How does a small protein grip a surface where acidic side chains, histidines and aromatic rings lie close together? Covering nonpolar groups is usually favorable, but any polar group buried with them loses water and needs a new partner. That is the problem posed by this site on a HEAT repeat domain-containing protein from the Terrabacteria group, here paired with a helical minibinder of 90 residues.

Target sequence: MNEQEIHHLLYDIPENVDYTDIPQELDLEDVPKERVDKLRDLLHSDDLAVRFDAALLLTNWGVEDGLNTLIDLFEKGETKGFIPHHLHPYDDTNKHILDALIGYWASQTDLHKEQEARKRIYPTIISIIKQAVHSSYSIAQIGFLIKKDLDIHKEVYTEYIPVLEDFLTAIIDDKERNYWRIHDALKLLLEVDEPFVQKILTEKGKTLADFGLDGEEND

Starting binder sequence: MSRFLKLQKEVFEFLSYLKDIAGGNHEKLMKLIKLVAIEFLISIDLIDFDDDEDRVQFRDSFFEVFDKFVDTLSFEKRSKKYERRFKKAS

Backbone model:
């Protein structure tokens, strides 16, 4: 398979699709089965970058073979450096993996397998959040798996709250480097574990206003 | 970075205001925020910075918050998509 064909498989937007220009956002039902099958073949490519790109795309679309490959690559430590942040000098690859895992979970609701998907992706997501402490990529999208403020959930799912609280605790002291990641974590935790937010802000001598969350006062 | 947190807060609030003016029209919003970025680039050349590194840091801080704002738009789009999927499945 030549580079032009691989590029087409990874990036083409079918002419009948008008709701996105981003390949990862395509609904699987709008993707020709032949394209999916050829992308499955790319999961066995000798080129690691091609394997990663195919796995990431198929995972976003809800194809289990893509998920299995992506998790395997992640567990082997083979998913580093593929998607640098477009503005800042840090590796953004784990944010894109997190996006794909959440996309997979959402896709499985059509098959009534979303709870099974939650179990499958959980160890990888925990690892991504723990690794985020020592990097700069965002994990704000974890909110899709936690909150009930969207008509997605009837209740708050608590499985990720402890690791998110550990993440916030680890980064909250470096406002200079982590302003937006602290902002996002506080905003989410305020909705689902307000006592923890009040406790950590008090312990650190900080306020919600320090992170843009409750006023126009600036200390 | 911290010296530009006030800039970032003000930019985010202004972009949020433009979102309100756009009234849910995504094409209109994208045109408005692109104009803000263009005007910022023009204006930064007119500001008398003591050091070129300060100009670079100021520019980078603006685009950091601009990207953060665009990320919130993407998050909202995904939220609507997921809401539809879960309603359809129930």
């Amino acid at each position: 398979m030549n580079e032009q064909e691989i590029h087409h498989l990874l990036y083409d937007i079918p002419e009948n699709v008008d709701y996105t220009d981003i390949p990862q956002e395509l609904d699987l039902e709008d993707v020709p089965k032949e394209r999916v099958d050829k992308l499955r073949d790319l999961l066995h490519s000798d080129d690691l970058a091609v394997r990663f790109d195919a796995a990431l795309l198929l995972t976003n679309w809800g194809v289990e073979d893509g998920l299995n490959t992506l998790i395997d690559l992640f567990e082997k430590g083979e998913t580093k450096g593929f998607i640098p942040h477009h503005l800042h000098p840090y590796d953004d690859t784990n944010k894109h993996i997190l996006d794909a895992l959440i996309g997979y979970w959402a896709s499985q609701t059509d098959l009534h397998k979303e709870q099974e998907a939650r179990k499958r992706i959980y160890p990888t997501i925990i690892s991504i959040i723990k690794q985020a402490v020592h990097s700069s990529y965002s994990i704000a999208q974890i909110g899709f798996l936690i909150k009930k403020d969207l008509d997605i959930h009837k209740e708050v799912y608590t499985e990720y709250i402890p690791v998110l609280e550990d993440f916030l605790t680890a980064i909250i002291d470096d406002k200079e480097r982590n302003y937006w990641r602290i902002h996002d974590a506080l905003k989410l935790l305020l909705e689902v574990d307000e006592p923890f937010v009040q406790k950590i802000l008090t312990e650190k001598g900080k306020t919600l206003a320090d992170f843009g969350l409750d006023g126009e006062e600036n200390d | 970075m911290s010296r530009f947190l006030k800039l970032q807060k003000e930019v985010f609030e202004f972009l949020s205001y433009l979102k309100d003016i756009a009234g849910g029209n995504h094409e209109k919003l994208m045109k408005l925020i692109k104009l803000v970025a263009i005007e910022f680039l023009i204006s930064i050349d007119l500001i008398d910075f003591d050091d070129d590194e300060d100009r670079v840091q100021f520019r980078d801080s603006f685009f950091e918050v601009f990207d953060k704002f665009v990320d919130t738009l993407s998050f909202e789009k995904r939220s609507k998509k997921y809401e539809r999927r879960f309603k359809k499945a129930s």

Every structure and binding outcome here is predicted by computation, and none is measured. Each step makes one or two swaps in the parent, the best binder so far, and is judged against it.

## Step 1: Gln8→Tyr

Gln8, in the binder's first helix, hydrogen bonds to target Trp180. What happens when a tyrosine takes its place?

The modelled interaction gets weaker, and the parent stays. Tyr8 finds no lasting contact with the target. The ring probably fits poorly where the slimmer amide reaches the tryptophan, so a hydrogen bond is lost with nothing in return.

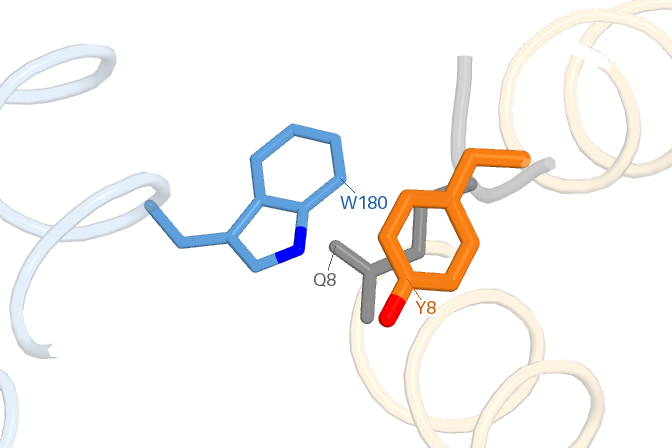
Gln8→Tyr near target Trp180, with the old side chain in gray, the new one in orange and the target in blue. Here and below, any dashes link polar atoms that lie close in one sampled model; a bond that most other predictions lack is treated as absent in the text.

## Step 2: Glu64→Ile

Glu64, in the binder's third helix, rests against target Trp180. How does a branched hydrocarbon compare with this acid?

The swap is predicted to boost binding, and Ile64 becomes part of the parent. It lies against target His88, while binder Phe86 trades target Ile152 for Lys148. A nonpolar side chain likely costs less to bury here than a carboxylate with no charged partner.

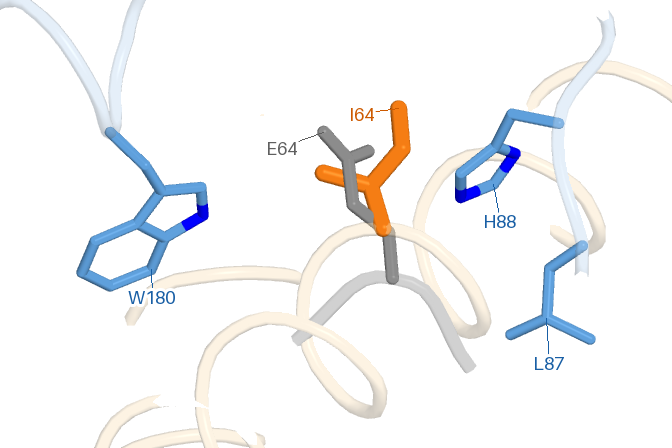
Glu64→Ile with target Leu87, His88 and Trp180.

## Step 3: Gln8→Ile + Asp67→Tyr

Binder Gln8 hydrogen bonds to target Trp180, and Asp67, in the third helix, to target His85 and His86. What follows when both become more hydrophobic?

Predicted binding falls sharply, and the pair is dropped. The binder cannot be placed reliably, so there are no new contacts to read. Losing hydrogen bonds at two sites is a plausible cause, though neither swap can be assigned its share.

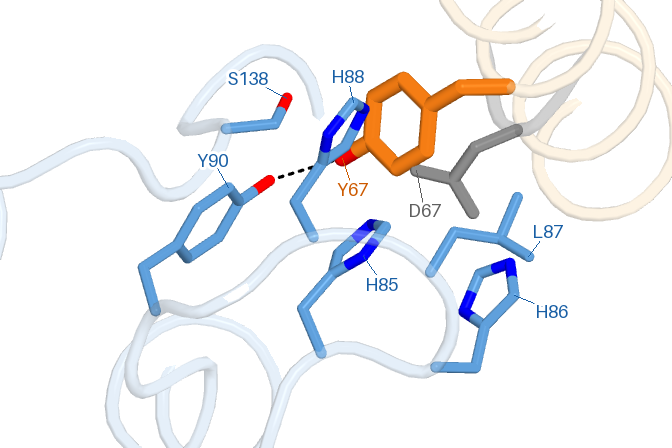
Asp67→Tyr among target His85, His86, Leu87 and His88.

## Step 4: Ser2→Asn

Ser2, in the binder's opening loop, hydrogen bonds to target Glu176. Does a longer polar side chain make a difference?

The modelled interaction is essentially unchanged, so the parent keeps serine. Asn2 bonds to the same glutamate, which suggests that either small donor can do the job.

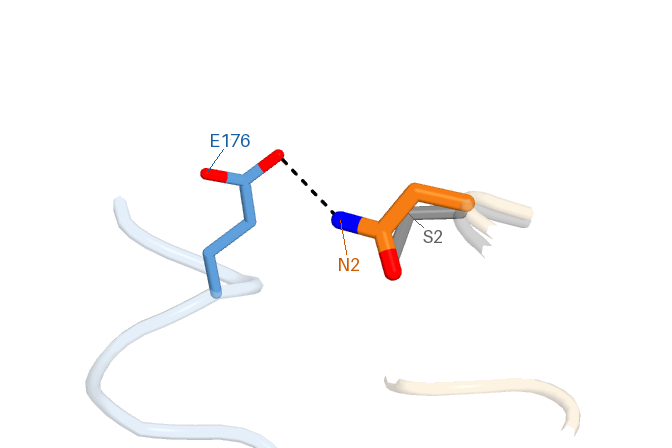
Ser2→Asn beside target Glu176.

## Step 5: Phe86→Lys

Late in the third helix, binder Phe86 sits against target Trp105, Thr109 and Lys148. How does a flexible, positive side chain fare there?

The modelled interaction gets much weaker, and phenylalanine stays. Lys86 has no stable partner, and the binder shifts, losing contacts that include its Ser79 against target Phe144. The ring probably anchors this end of the helix on a largely nonpolar patch, where lysine offers less surface and brings a like charge toward target Lys148.

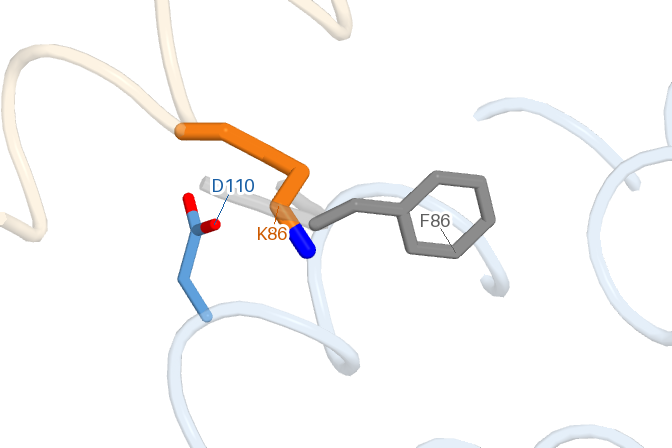
Phe86→Lys with target Asp110, the old binder overlaid on the new pose.

## Step 6: Phe75→Tyr

Binder Phe75, midway along the third helix, lies against target Gln141 and Phe144. What does adding a hydroxyl to its ring do?

Predicted binding holds about level, and the parent is retained. Tyr75 touches the same two residues. The shared ring seems to supply the contact, with the hydroxyl tolerated but adding little.

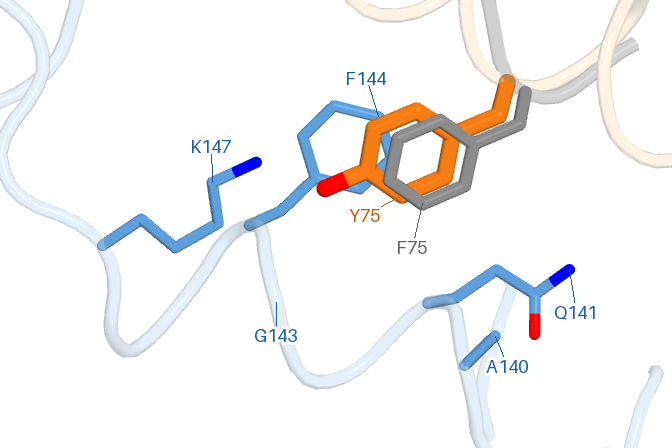
Phe75→Tyr near target Ala140, Gln141, Phe144 and Lys147.

## Step 7: Phe12→Tyr

Phe12, in the binder's first helix, leans on target Trp180. What does the same added hydroxyl do here?

It is predicted to diminish binding and is not kept. Tyr12 still meets the tryptophan, and binder Arg85 gains a contact with target Ser107, so the contacts do not explain the decline. One possibility is that the hydroxyl loses water without finding a partner.

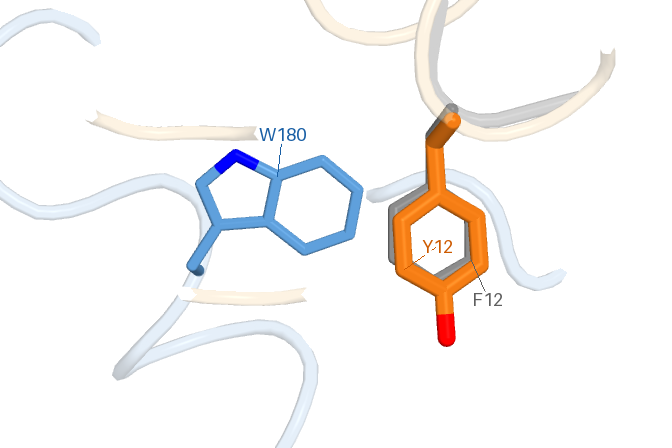
Phe12→Tyr beside target Trp180.

## Step 8: Asp71→Thr + Arg85→Gln

In the binder's third helix, Asp71 has no consistent target contact, while Arg85 forms salt bridges with target Asp27 and Asp110. What comes of making both neutral?

The modelled interaction weakens, and neither swap is carried forward. Thr71 only grazes target Lys95, and Gln85 settles against target Ala106 without the salt bridges. Their loss is the likelier cause, although this pair cannot separate the two effects.

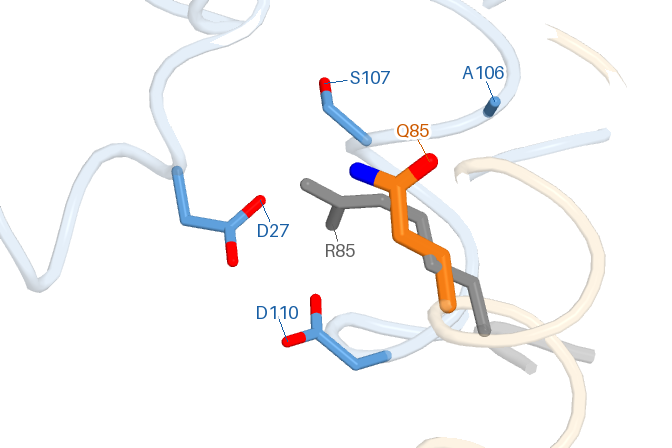
Arg85→Gln with target Asp27, Ala106, Ser107 and Asp110.

## Step 9: Ile64→Ala + Ser79→Ala

Binder Ile64 touches target His88, and Ser79, farther along the same helix, touches target Phe144. How does the design respond when both are trimmed to alanine?

Expected binding drops steeply, leaving the parent in place. Ala79 still meets target Phe144, but Ala64 merely brushes target His88 and Trp180. New salt bridges elsewhere do not compensate. Lost nonpolar bulk at position 64 is a reasonable explanation, though the missing serine hydroxyl may also matter.

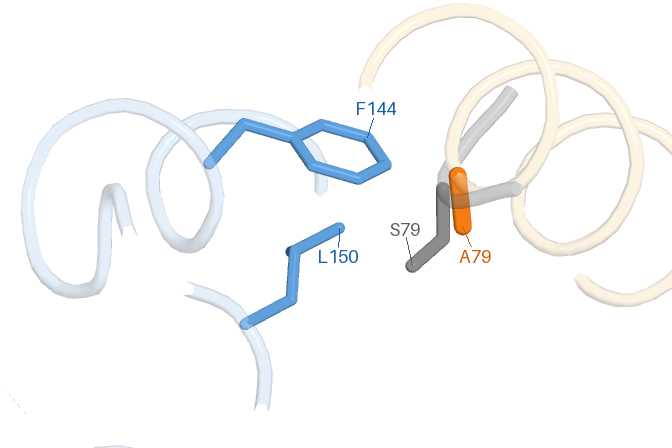
Ser79→Ala near target Phe144 and Leu150.

## Step 10: Phe12→Gln + Arg78→Met

Binder Phe12 contacts target Trp180. Arg78, in the third helix, lies along target Phe144 and forms a salt bridge with target Asp99. What if the ring becomes an amide and the arginine becomes nonpolar?

Together the swaps are predicted to diminish binding greatly, and both are discarded. Gln12 makes no lasting contact, and Met78 hardly reaches the aspartate. The binder moves, and its first helix loses contacts with target Lys175, Tyr179 and Trp180. Two separate supports appear to be disturbed at once, so neither swap takes sole blame.

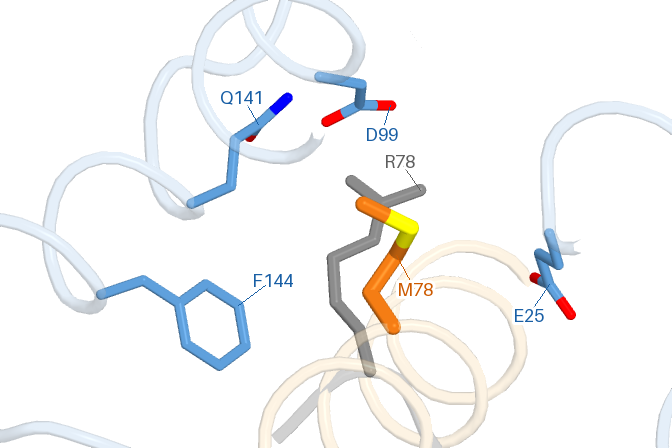
Arg78→Met among target Glu25, Asp99, Gln141 and Phe144.

## Step 11: Arg85→Leu

Binder Arg85 pairs with target Asp27 and Asp110. How does leucine, a good helix former, perform in its place?

The computed interaction is weaker, so arginine remains. Leu85 rests on target Ala106 but cannot pair with either acid. As the only swap, it suggests that a small hydrophobic contact is worth less here than a long, positively charged side chain.

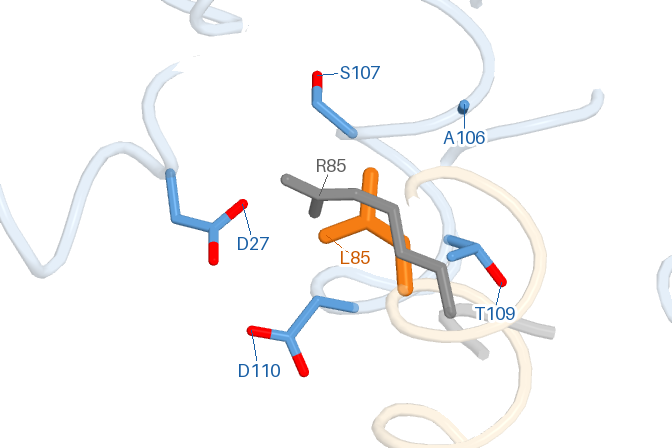
Arg85→Leu with target Asp27, Ala106 and Asp110.

## Step 12: Met1→Asn + Ala89→Asp

At opposite ends of the binder, Met1 touches target Asp210 and Ala89 touches target Thr109. What is the effect of making both ends more polar?

Binding is predicted to diminish, and the parent stands. Asn1 hydrogen bonds to target Glu176, and Asp89 keeps the threonine contact. The contacts give no clear cause, though the new acid may be unwelcome near target Asp110.

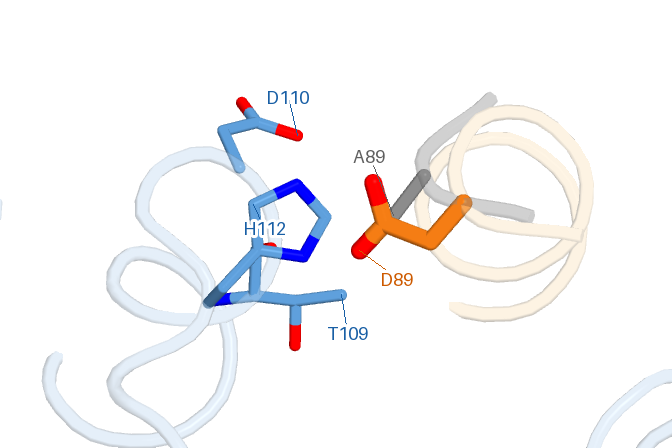
Ala89→Asp near target Thr109, Asp110 and His112.

## Step 13: Met1→Val + Asp67→Glu

Binder Met1 lies against target Asp210, and binder Asp67 hydrogen bonds to target His85 and His86. Where do a shorter first residue and a longer acid lead?

They lead to a weaker modelled interaction and are set aside. Val1 touches target Glu176, Glu67 bonds to both histidines, and binder Glu83 comes close to target Asp149. That meeting of like charges, or glutamate's extra flexibility, could be costly, but the cause is uncertain.

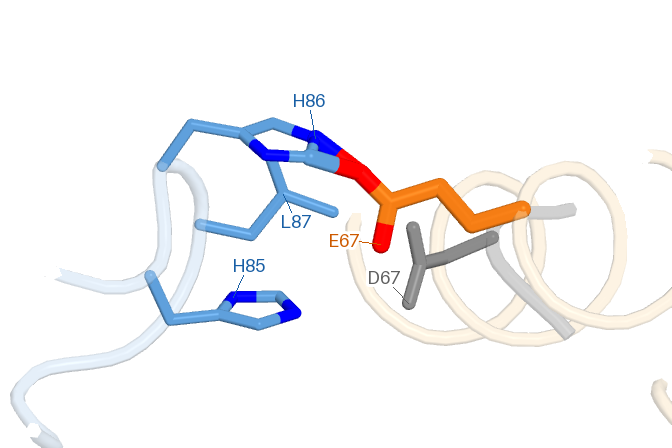
Asp67→Glu beside target His85, His86 and Leu87.

## Step 14: Leu29→Ala + Ala89→Ser

Leu29, in the binder's second helix, has no regular target contact, while binder Ala89 meets target Thr109. What results from shrinking one and giving the other a hydroxyl?

The modelled interaction gets weaker, and the parent is unchanged. Ala29 likewise finds no partner, Ser89 only skims the threonine, and the binder repositions. Leucine may support the binder's own fold, or serine may suit the helix less than alanine does.

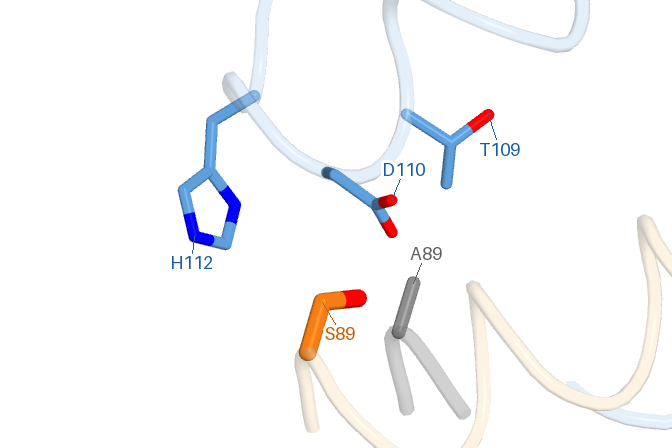
Ala89→Ser with target Thr109, Asp110 and His112.

## Step 15: Ala37→Glu + Lys68→Tyr

Binder Ala37, in the second helix, has no settled target contact. Lys68, in the third, lies on target Trp180 and forms a salt bridge with target Asp184. How do an added acid and an aromatic ring change things?

The modelled interaction gets stronger, and both swaps enter the parent. Glu37 hydrogen bonds to target His86, while Tyr68 lies against target Trp180 and hydrogen bonds to Asp184. The binder shifts, giving its Gln8 and Lys9 new contacts, though its Arg78 loses the salt bridge to target Asp99. Tyrosine plausibly suits a spot that offers both a ring and an acid, but either swap could account for the gain.

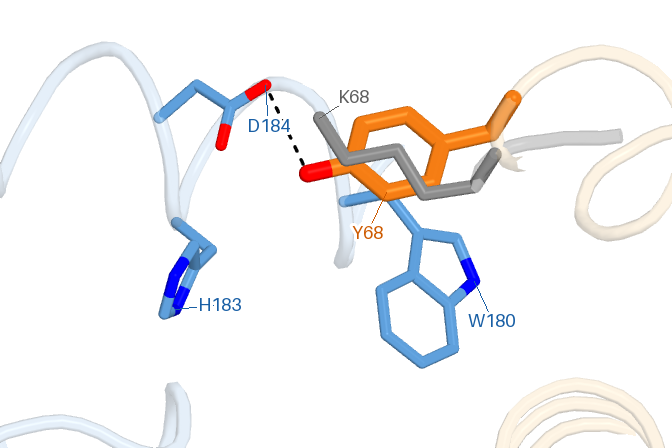
Lys68→Tyr near target Trp180, His183 and Asp184.

## Step 16: Phe86→Glu

In the new parent, binder Phe86 covers target Trp105, Ala106 and Thr109. What does a negative charge do at this position?

The swap is predicted to diminish binding and is left behind. Glu86 forms a salt bridge with target Lys148 and touches target Leu150, but gives up the ring's contacts. As with lysine earlier, a charged side chain seems a poor substitute for broad nonpolar packing.

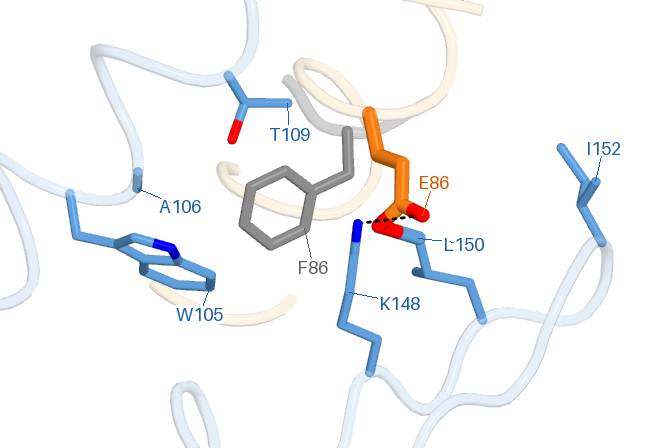
Phe86→Glu among target Trp105, Ala106, Thr109, Lys148 and Leu150.

## Step 17: Val65→Ile + Arg85→Val

In the binder's third helix, Val65 touches target Trp180, while Arg85 runs along target Ala106 and Ser107 and pairs with Asp110. What happens when the first grows and the second becomes short and nonpolar?

Predicted binding weakens, and neither swap is adopted. Ile65 keeps the tryptophan contact, but binder Gln8 and Phe12 no longer nestle against that ring. Val85 scarcely reaches target Ala106, Thr109 and Asp110. Losing arginine probably hurts again, and the larger Ile65 may also crowd its neighbors.

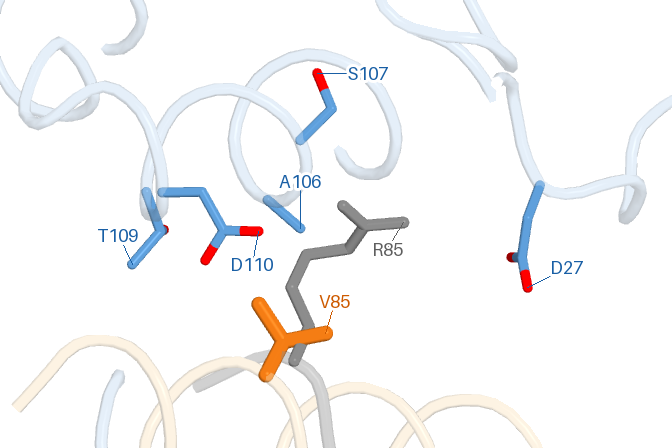
Arg85→Val with target Asp27, Ala106, Thr109 and Asp110.

## What this target wants

The best design is the parent from step 15, carrying Ala37→Glu + Glu64→Ile + Lys68→Tyr. Its modelled interaction is far stronger than that of the starting binder, and its interface is predicted with confidence.

Final binder sequence: MSRFLKLQKEVFEFLSYLKDIAGGNHEKLMKLIKLVEIEFLISIDLIDFDDDEDRVQFRDSFFIVFDYFVDTLSFEKRSKKYERRFKKAS

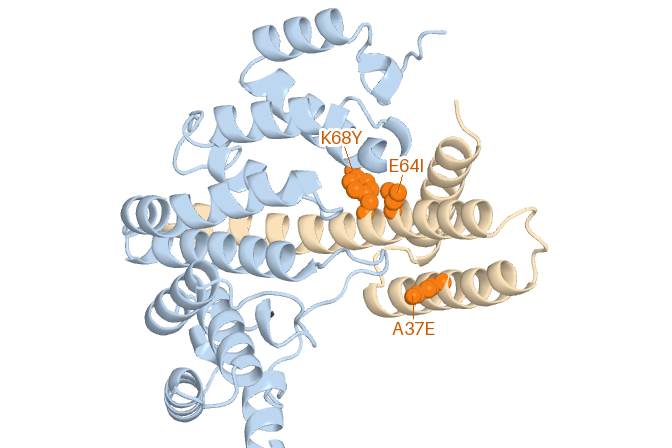
The final complex, with the target in pale blue, the binder in pale orange and the changed side chains Glu37, Ile64 and Tyr68 as orange spheres.

The predictions favor a binder whose third helix carries most of the interface, helped by the first helix around target Trp180. That ring is surrounded by binder Gln8, Phe12, Val65 and Tyr68, with an amide preferred to tyrosine at position 8 and a plain phenyl ring at 12. Beside the target's histidine-rich loop, the favored arrangement is a bulky nonpolar residue at binder position 64 and hydrogen-bonding acids at 67 and 37. The evidence for Asp67, Glu37 and Tyr68 comes only from paired swaps.

Farther along, binder Phe75, Arg78, Ser79 and Tyr82 gather around target Phe144, and position 75 accepts either phenylalanine or tyrosine. At the end of the helix, the predictions favor arginine at 85, facing target Asp110, and phenylalanine at 86, against target Trp105 and Thr109.

They disfavor a charge of either sign at binder position 86 and the loss of the positive side chain at 85. Less certainly, they argue against shrinking position 64, replacing Asp67 or Arg78, or making position 89 polar. A new salt bridge or an extra ring does not by itself ensure stronger predicted binding, because each must be worth more than the contact it replaces.